Researcher: The target is Death on curing protein, the Doc toxin, from Actinomycetes.

Target sequence: MTYLIVLGGDAEDDIVGILEWSVNHFGSSVRDGYLALIEAVLARIADDPELPGSRDRDDLGLGLRTVHLRTGRDEVSPAVRRIANPRHFVVYRQVDEVIEVVRLLHDAMHIPARRILE

Starting nanobody: EVQLVESGGRLVRTGGSLRLSCAASGFTSDDYIIGWFRQAPGKEREVVAAIKWGTGTTWHADFVKGRFTISRDNAKNTVYLQMNSLKPEDTAVYYCAAILLSPSGELVVYWGQGTQVTVSS

Modeller: All the structures and binding outcomes we discuss are computed predictions, and none comes from an assay.

Researcher: The first design combines A50F and I99V. The binder's Ala50, in CDR2, rests against target Leu4, and its Ile99, in CDR3, against target Val98. Can this variant out-bind the starting nanobody, our initial reference?

Modeller: No, it is predicted to fall far short, and it has no reliable bound structure. Phenylalanine may crowd Leu4, or the shorter valine may lose touch with Val98, but the pair cannot tell us which.

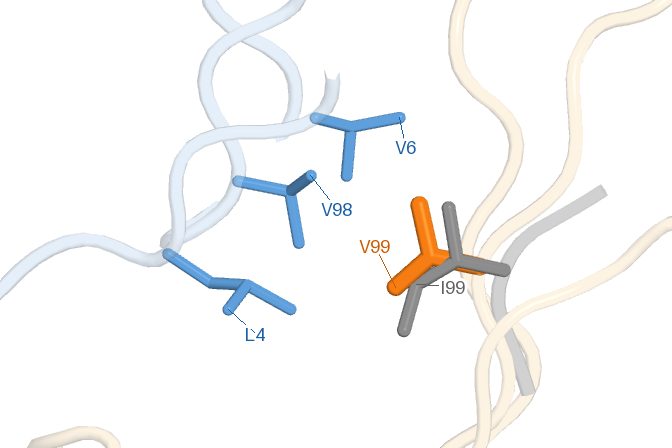
I99V overlaid on the reference pose, with the old side chain gray, the new one orange, and target Leu4, Val6 and Val98 blue. These views use one predicted model apiece and draw its polar contacts as dashes; the text goes by what most predictions agree on, which may be fewer bonds.

Researcher: Val109, in the binder's CDR3, lies against target Val95 and Val98. Briefly, what does V109Y do to binding?

Modeller: It impairs predicted binding severely, leaving the nanobody's placement uncertain. A small, branched hydrocarbon suits those two valines, and tyrosine is probably too bulky for the space.

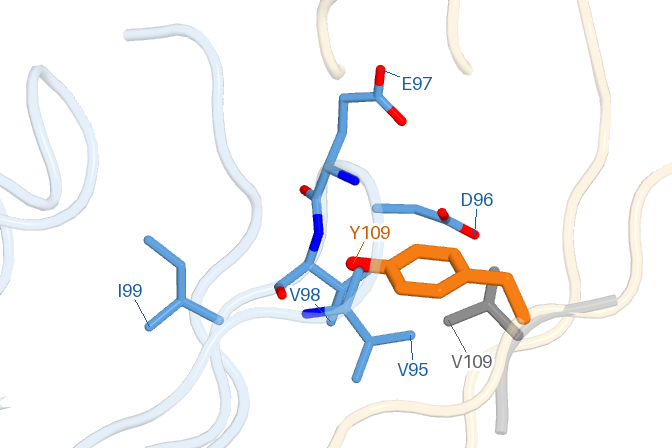
V109Y on the reference pose, beside target Val95, Asp96, Glu97 and Val98.

Researcher: P103S and E106D both change CDR3. Pro103 has no lasting contact with the target, and Glu106 only grazes target Arg93. Should we consider this variant a downgrade?

Modeller: No, it is a predicted upgrade and becomes the reference. Ser103 still has no consistent partner, and Asp106 merely brushes Arg93. The contacts do not explain the gain, and neither mutation can take individual credit.

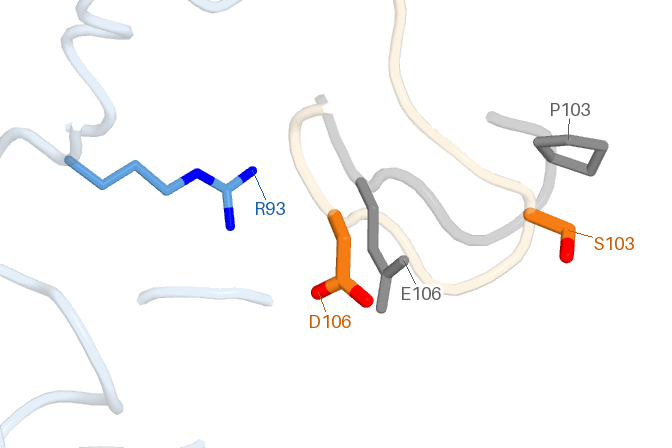
P103S and E106D, shown with target Arg93.

Researcher: Binder Ile99 meets target Val98, while binder Val109 meets both Val95 and Val98. In the model, do I99L and V109A together tighten or loosen the complex?

Modeller: They loosen the modelled complex greatly, and no dependable arrangement emerges. Both new residues are nonpolar, so shape may be the issue: leucine branches differently, and alanine fills less space.

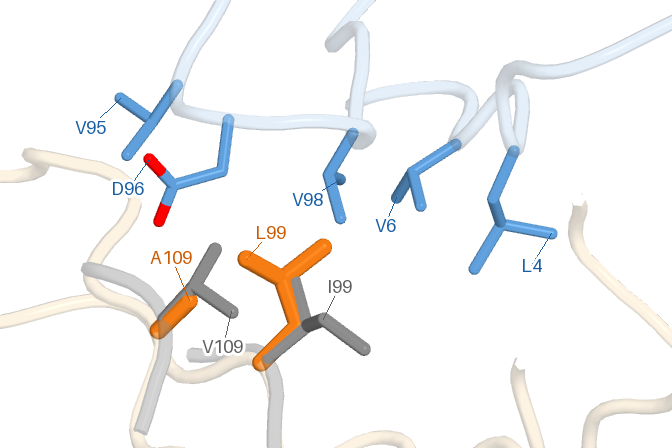
I99L and V109A on the reference pose, near target Leu4, Val6, Val95 and Val98.

Researcher: Next come I33E and V109Y. Ile33, in CDR1, touches target Val6, and Val109 covers target Val95 and Val98. Can this design out-bind the reference?

Modeller: No, its computed binding is much weaker, with no trustworthy structure to inspect. A charge beside Val6 could be costly, but V109Y is already damaging alone, so we learn little about I33E.

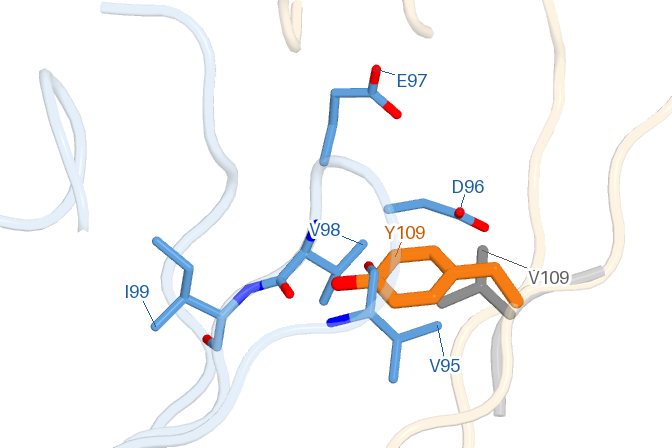
V109Y superimposed on the reference pose, with the target stretch around Val95 and Val98.

Researcher: Binder Trp59, in CDR2, leans on target Met1 and Leu4, and binder Ile99 on target Val98. In brief, how do W59I and I99W affect binding?

Modeller: They sharply impair it in the prediction, and the new contacts are unresolved. Removing a broad ring at 59 might sacrifice packing, while adding one at 99 might cause a clash.

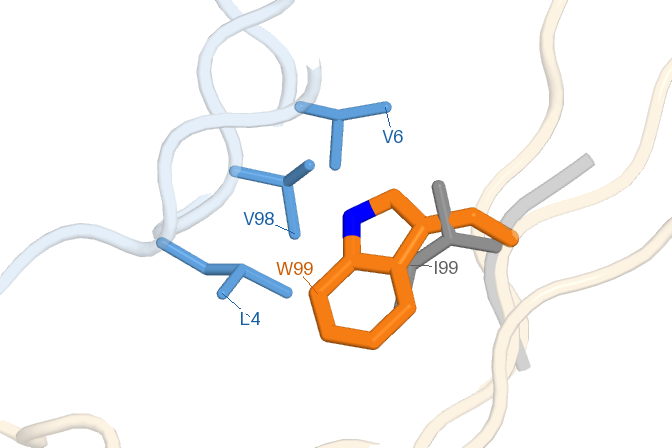
I99W placed on the reference pose, near target Leu4, Val6 and Val98.

Researcher: Now L101I and G105M, both in CDR3. Leu101 lightly touches target Arg93 and Glu100, and the backbone of Gly105 hydrogen-bonds to Arg93. Is this a step down from the reference?

Modeller: No, it is essentially a lateral move in predicted binding, so neither mutation is kept. Ile101 settles against target Val6 and Glu100. Met105 retains the hydrogen bond, plausibly because a backbone bond needs no particular side chain.

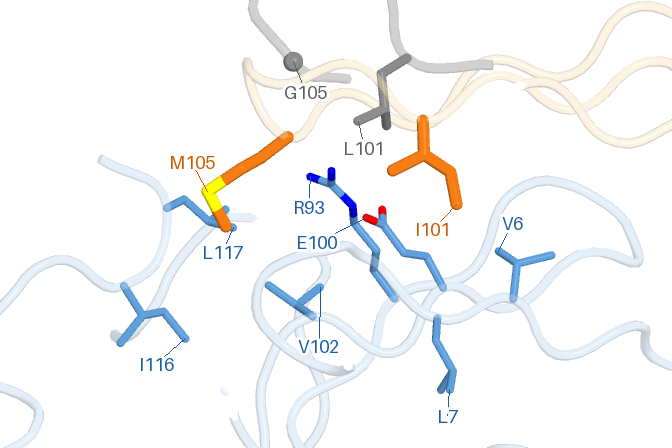
L101I and G105M, with target residues including Val6, Arg93 and Glu100.

Researcher: Binder Leu107 sits against target Val95 and Glu100, and binder Val109 against Val95 and Val98. Do L107E and V109Q tighten or loosen the modelled complex?

Modeller: They loosen it considerably, and the prediction offers no convincing bound position. Glutamate and glutamine probably pay a price for leaving water, since the target's valine side chains offer no hydrogen bonds in return.

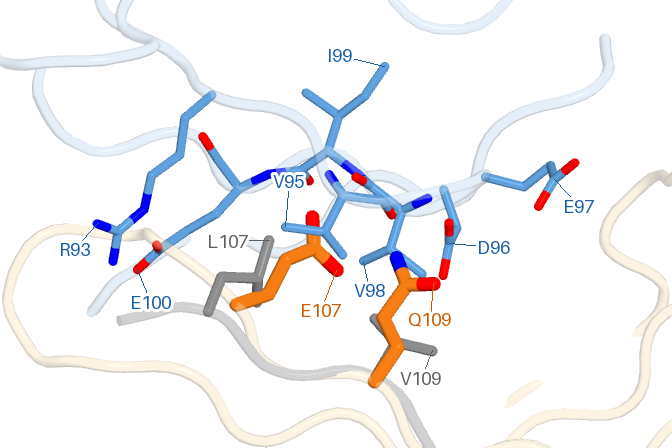
L107E and V109Q on the reference pose, facing target Val95, Val98 and Glu100.

Researcher: A50F and I99F put rings where binder Ala50 meets target Leu4 and binder Ile99 meets target Val98. Can that variant beat the reference?

Modeller: No, it is expected to bind far less well, and its docking is uncertain. One or both rings may be too large. This is the second poor result involving A50F, but both designs also change position 99.

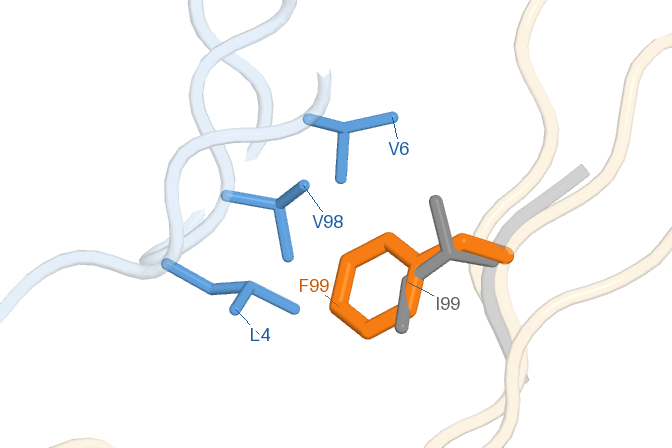
I99F overlaid on the reference pose, with target Leu4, Val6 and Val98.

Researcher: Ser102, in CDR3, has no regular partner on the target. Briefly: S102D and binding?

Modeller: No appreciable predicted effect, so the reference stands. Asp102 finds no stable contact either. Binder Asp106 gains a salt bridge to target Arg93, which apparently adds little, as is common for charge pairs exposed to water.

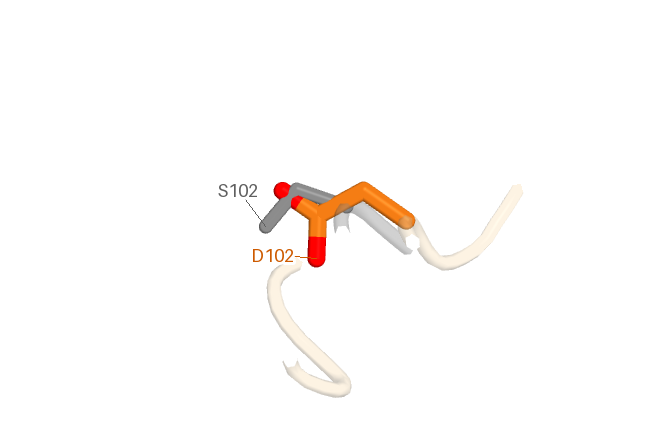
S102D, with no target residue near enough to be drawn.

Researcher: Take L107E alone, replacing the leucine that contacts target Val95 and Glu100. Does it count as a downgrade?

Modeller: Yes, a large predicted downgrade, with no clear binding geometry. Glutamate would put a negative charge beside both nonpolar Val95 and acidic Glu100, so lost hydrophobic packing and repulsion are plausible causes.

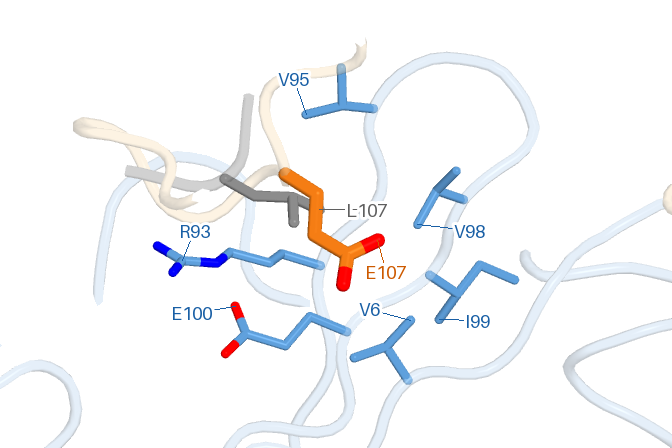
L107E on the reference pose, among target Arg93, Val95, Val98 and Glu100.

Researcher: L107F changes that same leucine beside target Val95 and Glu100. Does the computed complex tighten or loosen?

Modeller: The computed complex tightens, and this design becomes the reference. Phe107 keeps both contacts and also reaches target Arg93, Gln94 and Val98. Its flat, nonpolar ring likely covers the valines more fully than leucine does.

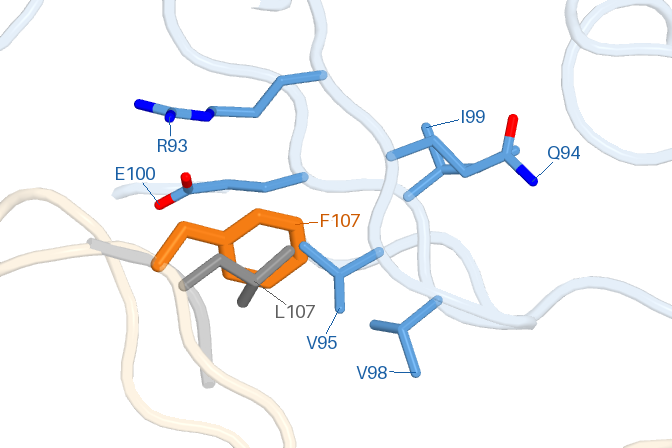
L107F, with target Arg93, Gln94, Val95, Val98 and Glu100.

Researcher: What about I99L alone, where the binder's isoleucine rests on target Val98? Can it out-bind the new reference?

Modeller: No, it falls well short in the prediction and cannot be placed reliably. Leucine and isoleucine have the same atoms, which suggests that this site depends on isoleucine's particular shape, with its branch next to the backbone.

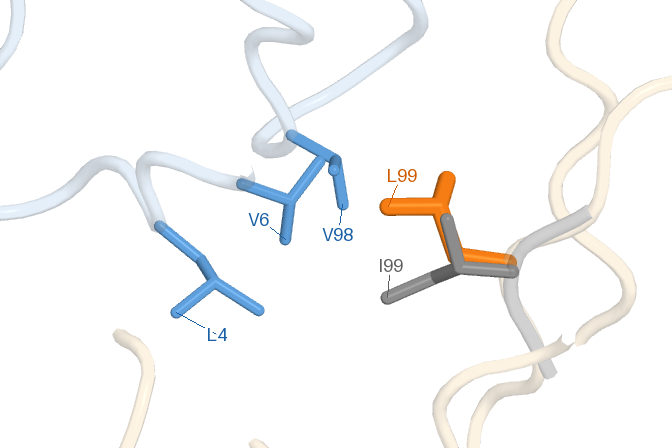
I99L superimposed on the reference pose, near target Leu4, Val6 and Val98.

Researcher: Binder Phe107 spans target Arg93, Gln94, Val95, Val98 and Glu100. In short, what does F107W do to binding?

Modeller: It greatly impairs predicted binding, and the contacts are too uncertain to describe. Tryptophan's larger double ring may fit poorly where phenylalanine sits comfortably.

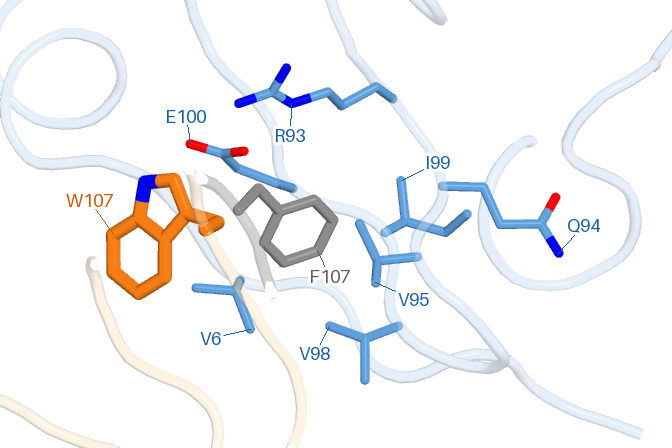
F107W, with target residues including Arg93, Gln94, Val95, Val98 and Glu100.

Researcher: The next design pairs L101Y with D106E. In this reference, binder Leu101 lies against target Val6 and Glu100, while Asp106 has no persistent contact. Should it be considered a downgrade?

Modeller: No, it is a predicted upgrade, and both mutations pass into the reference. Tyr101 rests against Glu100 and hydrogen-bonds to it, while the restored Glu106 has no steady partner. Binder Trp59 loses its packing against target Leu4, and Phe107 gives up target Arg93 and Gln94. The new hydrogen bond could explain the gain, but L101Y is not tested alone.

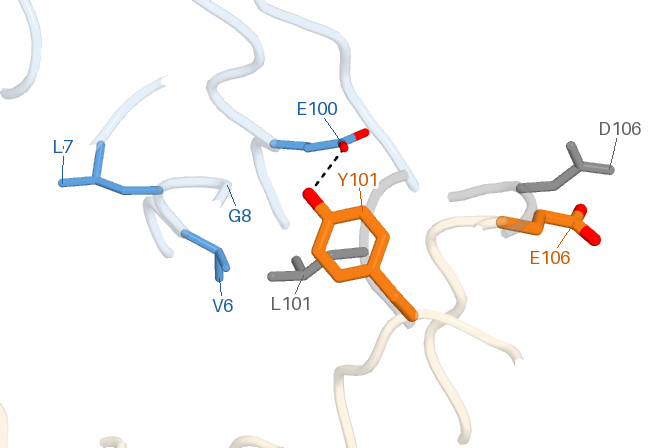
L101Y and D106E, with target Val6, Leu7, Gly8 and Glu100.

Researcher: Binder Phe107 now touches target Val6, Val95, Val98 and Glu100. Does F107H tighten or loosen the complex in the model?

Modeller: It loosens the modelled complex markedly, leaving no credible bound structure. Histidine is smaller and more polar, probably a poor match for three valines.

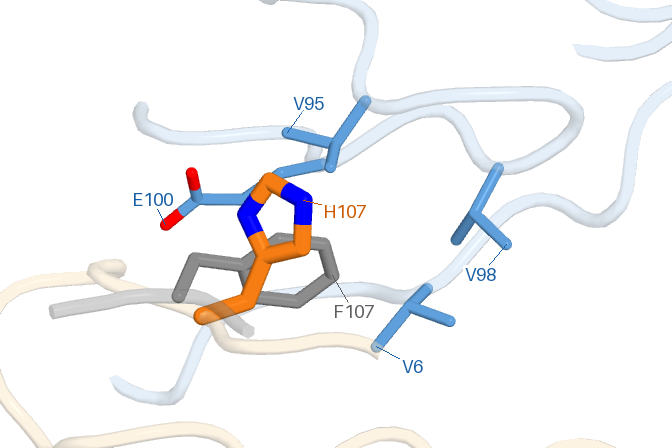
F107H on the reference pose, amid target Val6, Val95, Val98 and Glu100.

Researcher: And F107W in this background, starting from those same phenylalanine contacts? Can it out-bind the reference?

Modeller: No, predicted binding is again far weaker. This time the contacts can be read: Trp107 lies against target Val6 and Glu100 and hydrogen-bonds to Glu100, but no longer covers Val95 or Val98. The added bond apparently cannot repay that lost packing.

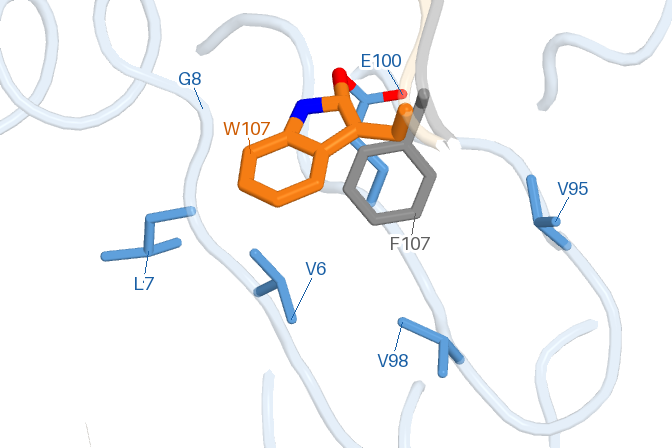
F107W, shown with target Val6, Val95, Val98 and Glu100.

Researcher: Binder Ile33 contacts target Val6, and Trp59 now only skims target Thr2 and Leu4. Briefly, what do I33Y and W59Q do to binding?

Modeller: They leave predicted binding about the same and are not kept. Tyr33 still meets Val6, Gln59 grazes target Leu4 and Ile5, and binder Tyr101 gains contact with target Gly8. Both positions seem tolerant, though opposing effects could cancel.

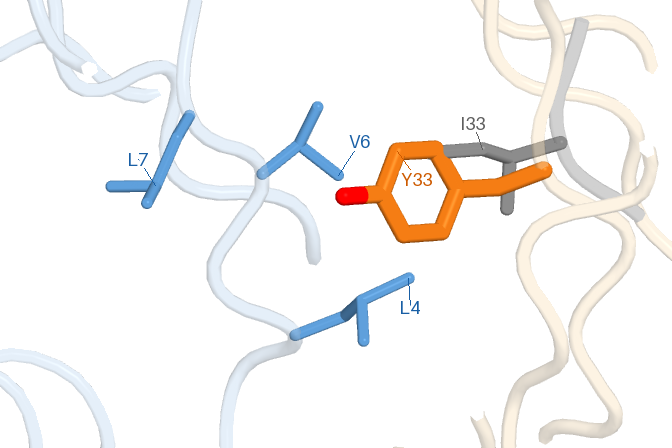
I33Y, beside target Leu4, Val6 and Leu7.

Researcher: Which design is best overall?

Modeller: The one carrying L101Y, P103S and L107F, with position 106 back at its original glutamate. It is predicted to bind far better than the start, with a confidently modelled interface.

Final sequence: EVQLVESGGRLVRTGGSLRLSCAASGFTSDDYIIGWFRQAPGKEREVVAAIKWGTGTTWHADFVKGRFTISRDNAKNTVYLQMNSLKPEDTAVYYCAAILYSSSGEFVVYWGQGTQVTVSS

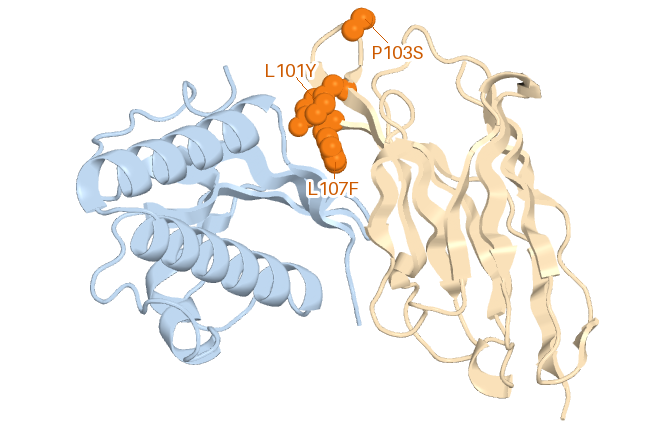
The whole final complex, with the target pale blue, the binder pale orange and the side chains that differ from the start as orange spheres.

Researcher: So what does this target want from a binder?

Modeller: The predictions favor closely fitted hydrophobic side chains over the target's strand residues Leu4, Val6, Val95 and Val98. In CDR3, that means isoleucine at 99, phenylalanine at 107 and a compact valine at 109, with Tyr101 offering a hydrogen bond to target Glu100. Binder Ile33 adds cover for Val6, and Ala50 for Leu4.

Other modelled contacts are untested by mutation. Binder Lys52 and Arg45 form salt bridges with target Glu12 and Glu97, respectively. In the framework, Phe37 meets target Leu4 and Glu97, Val47 shares a backbone hydrogen bond with target Thr2, and Trp111 hydrogen-bonds to target Asp96.

The predictions argue against glutamate, histidine or tryptophan at binder position 107, tyrosine at 109, and even leucine at 99. Over the target's valines, they favor side chains that match in shape as well as in nonpolar character.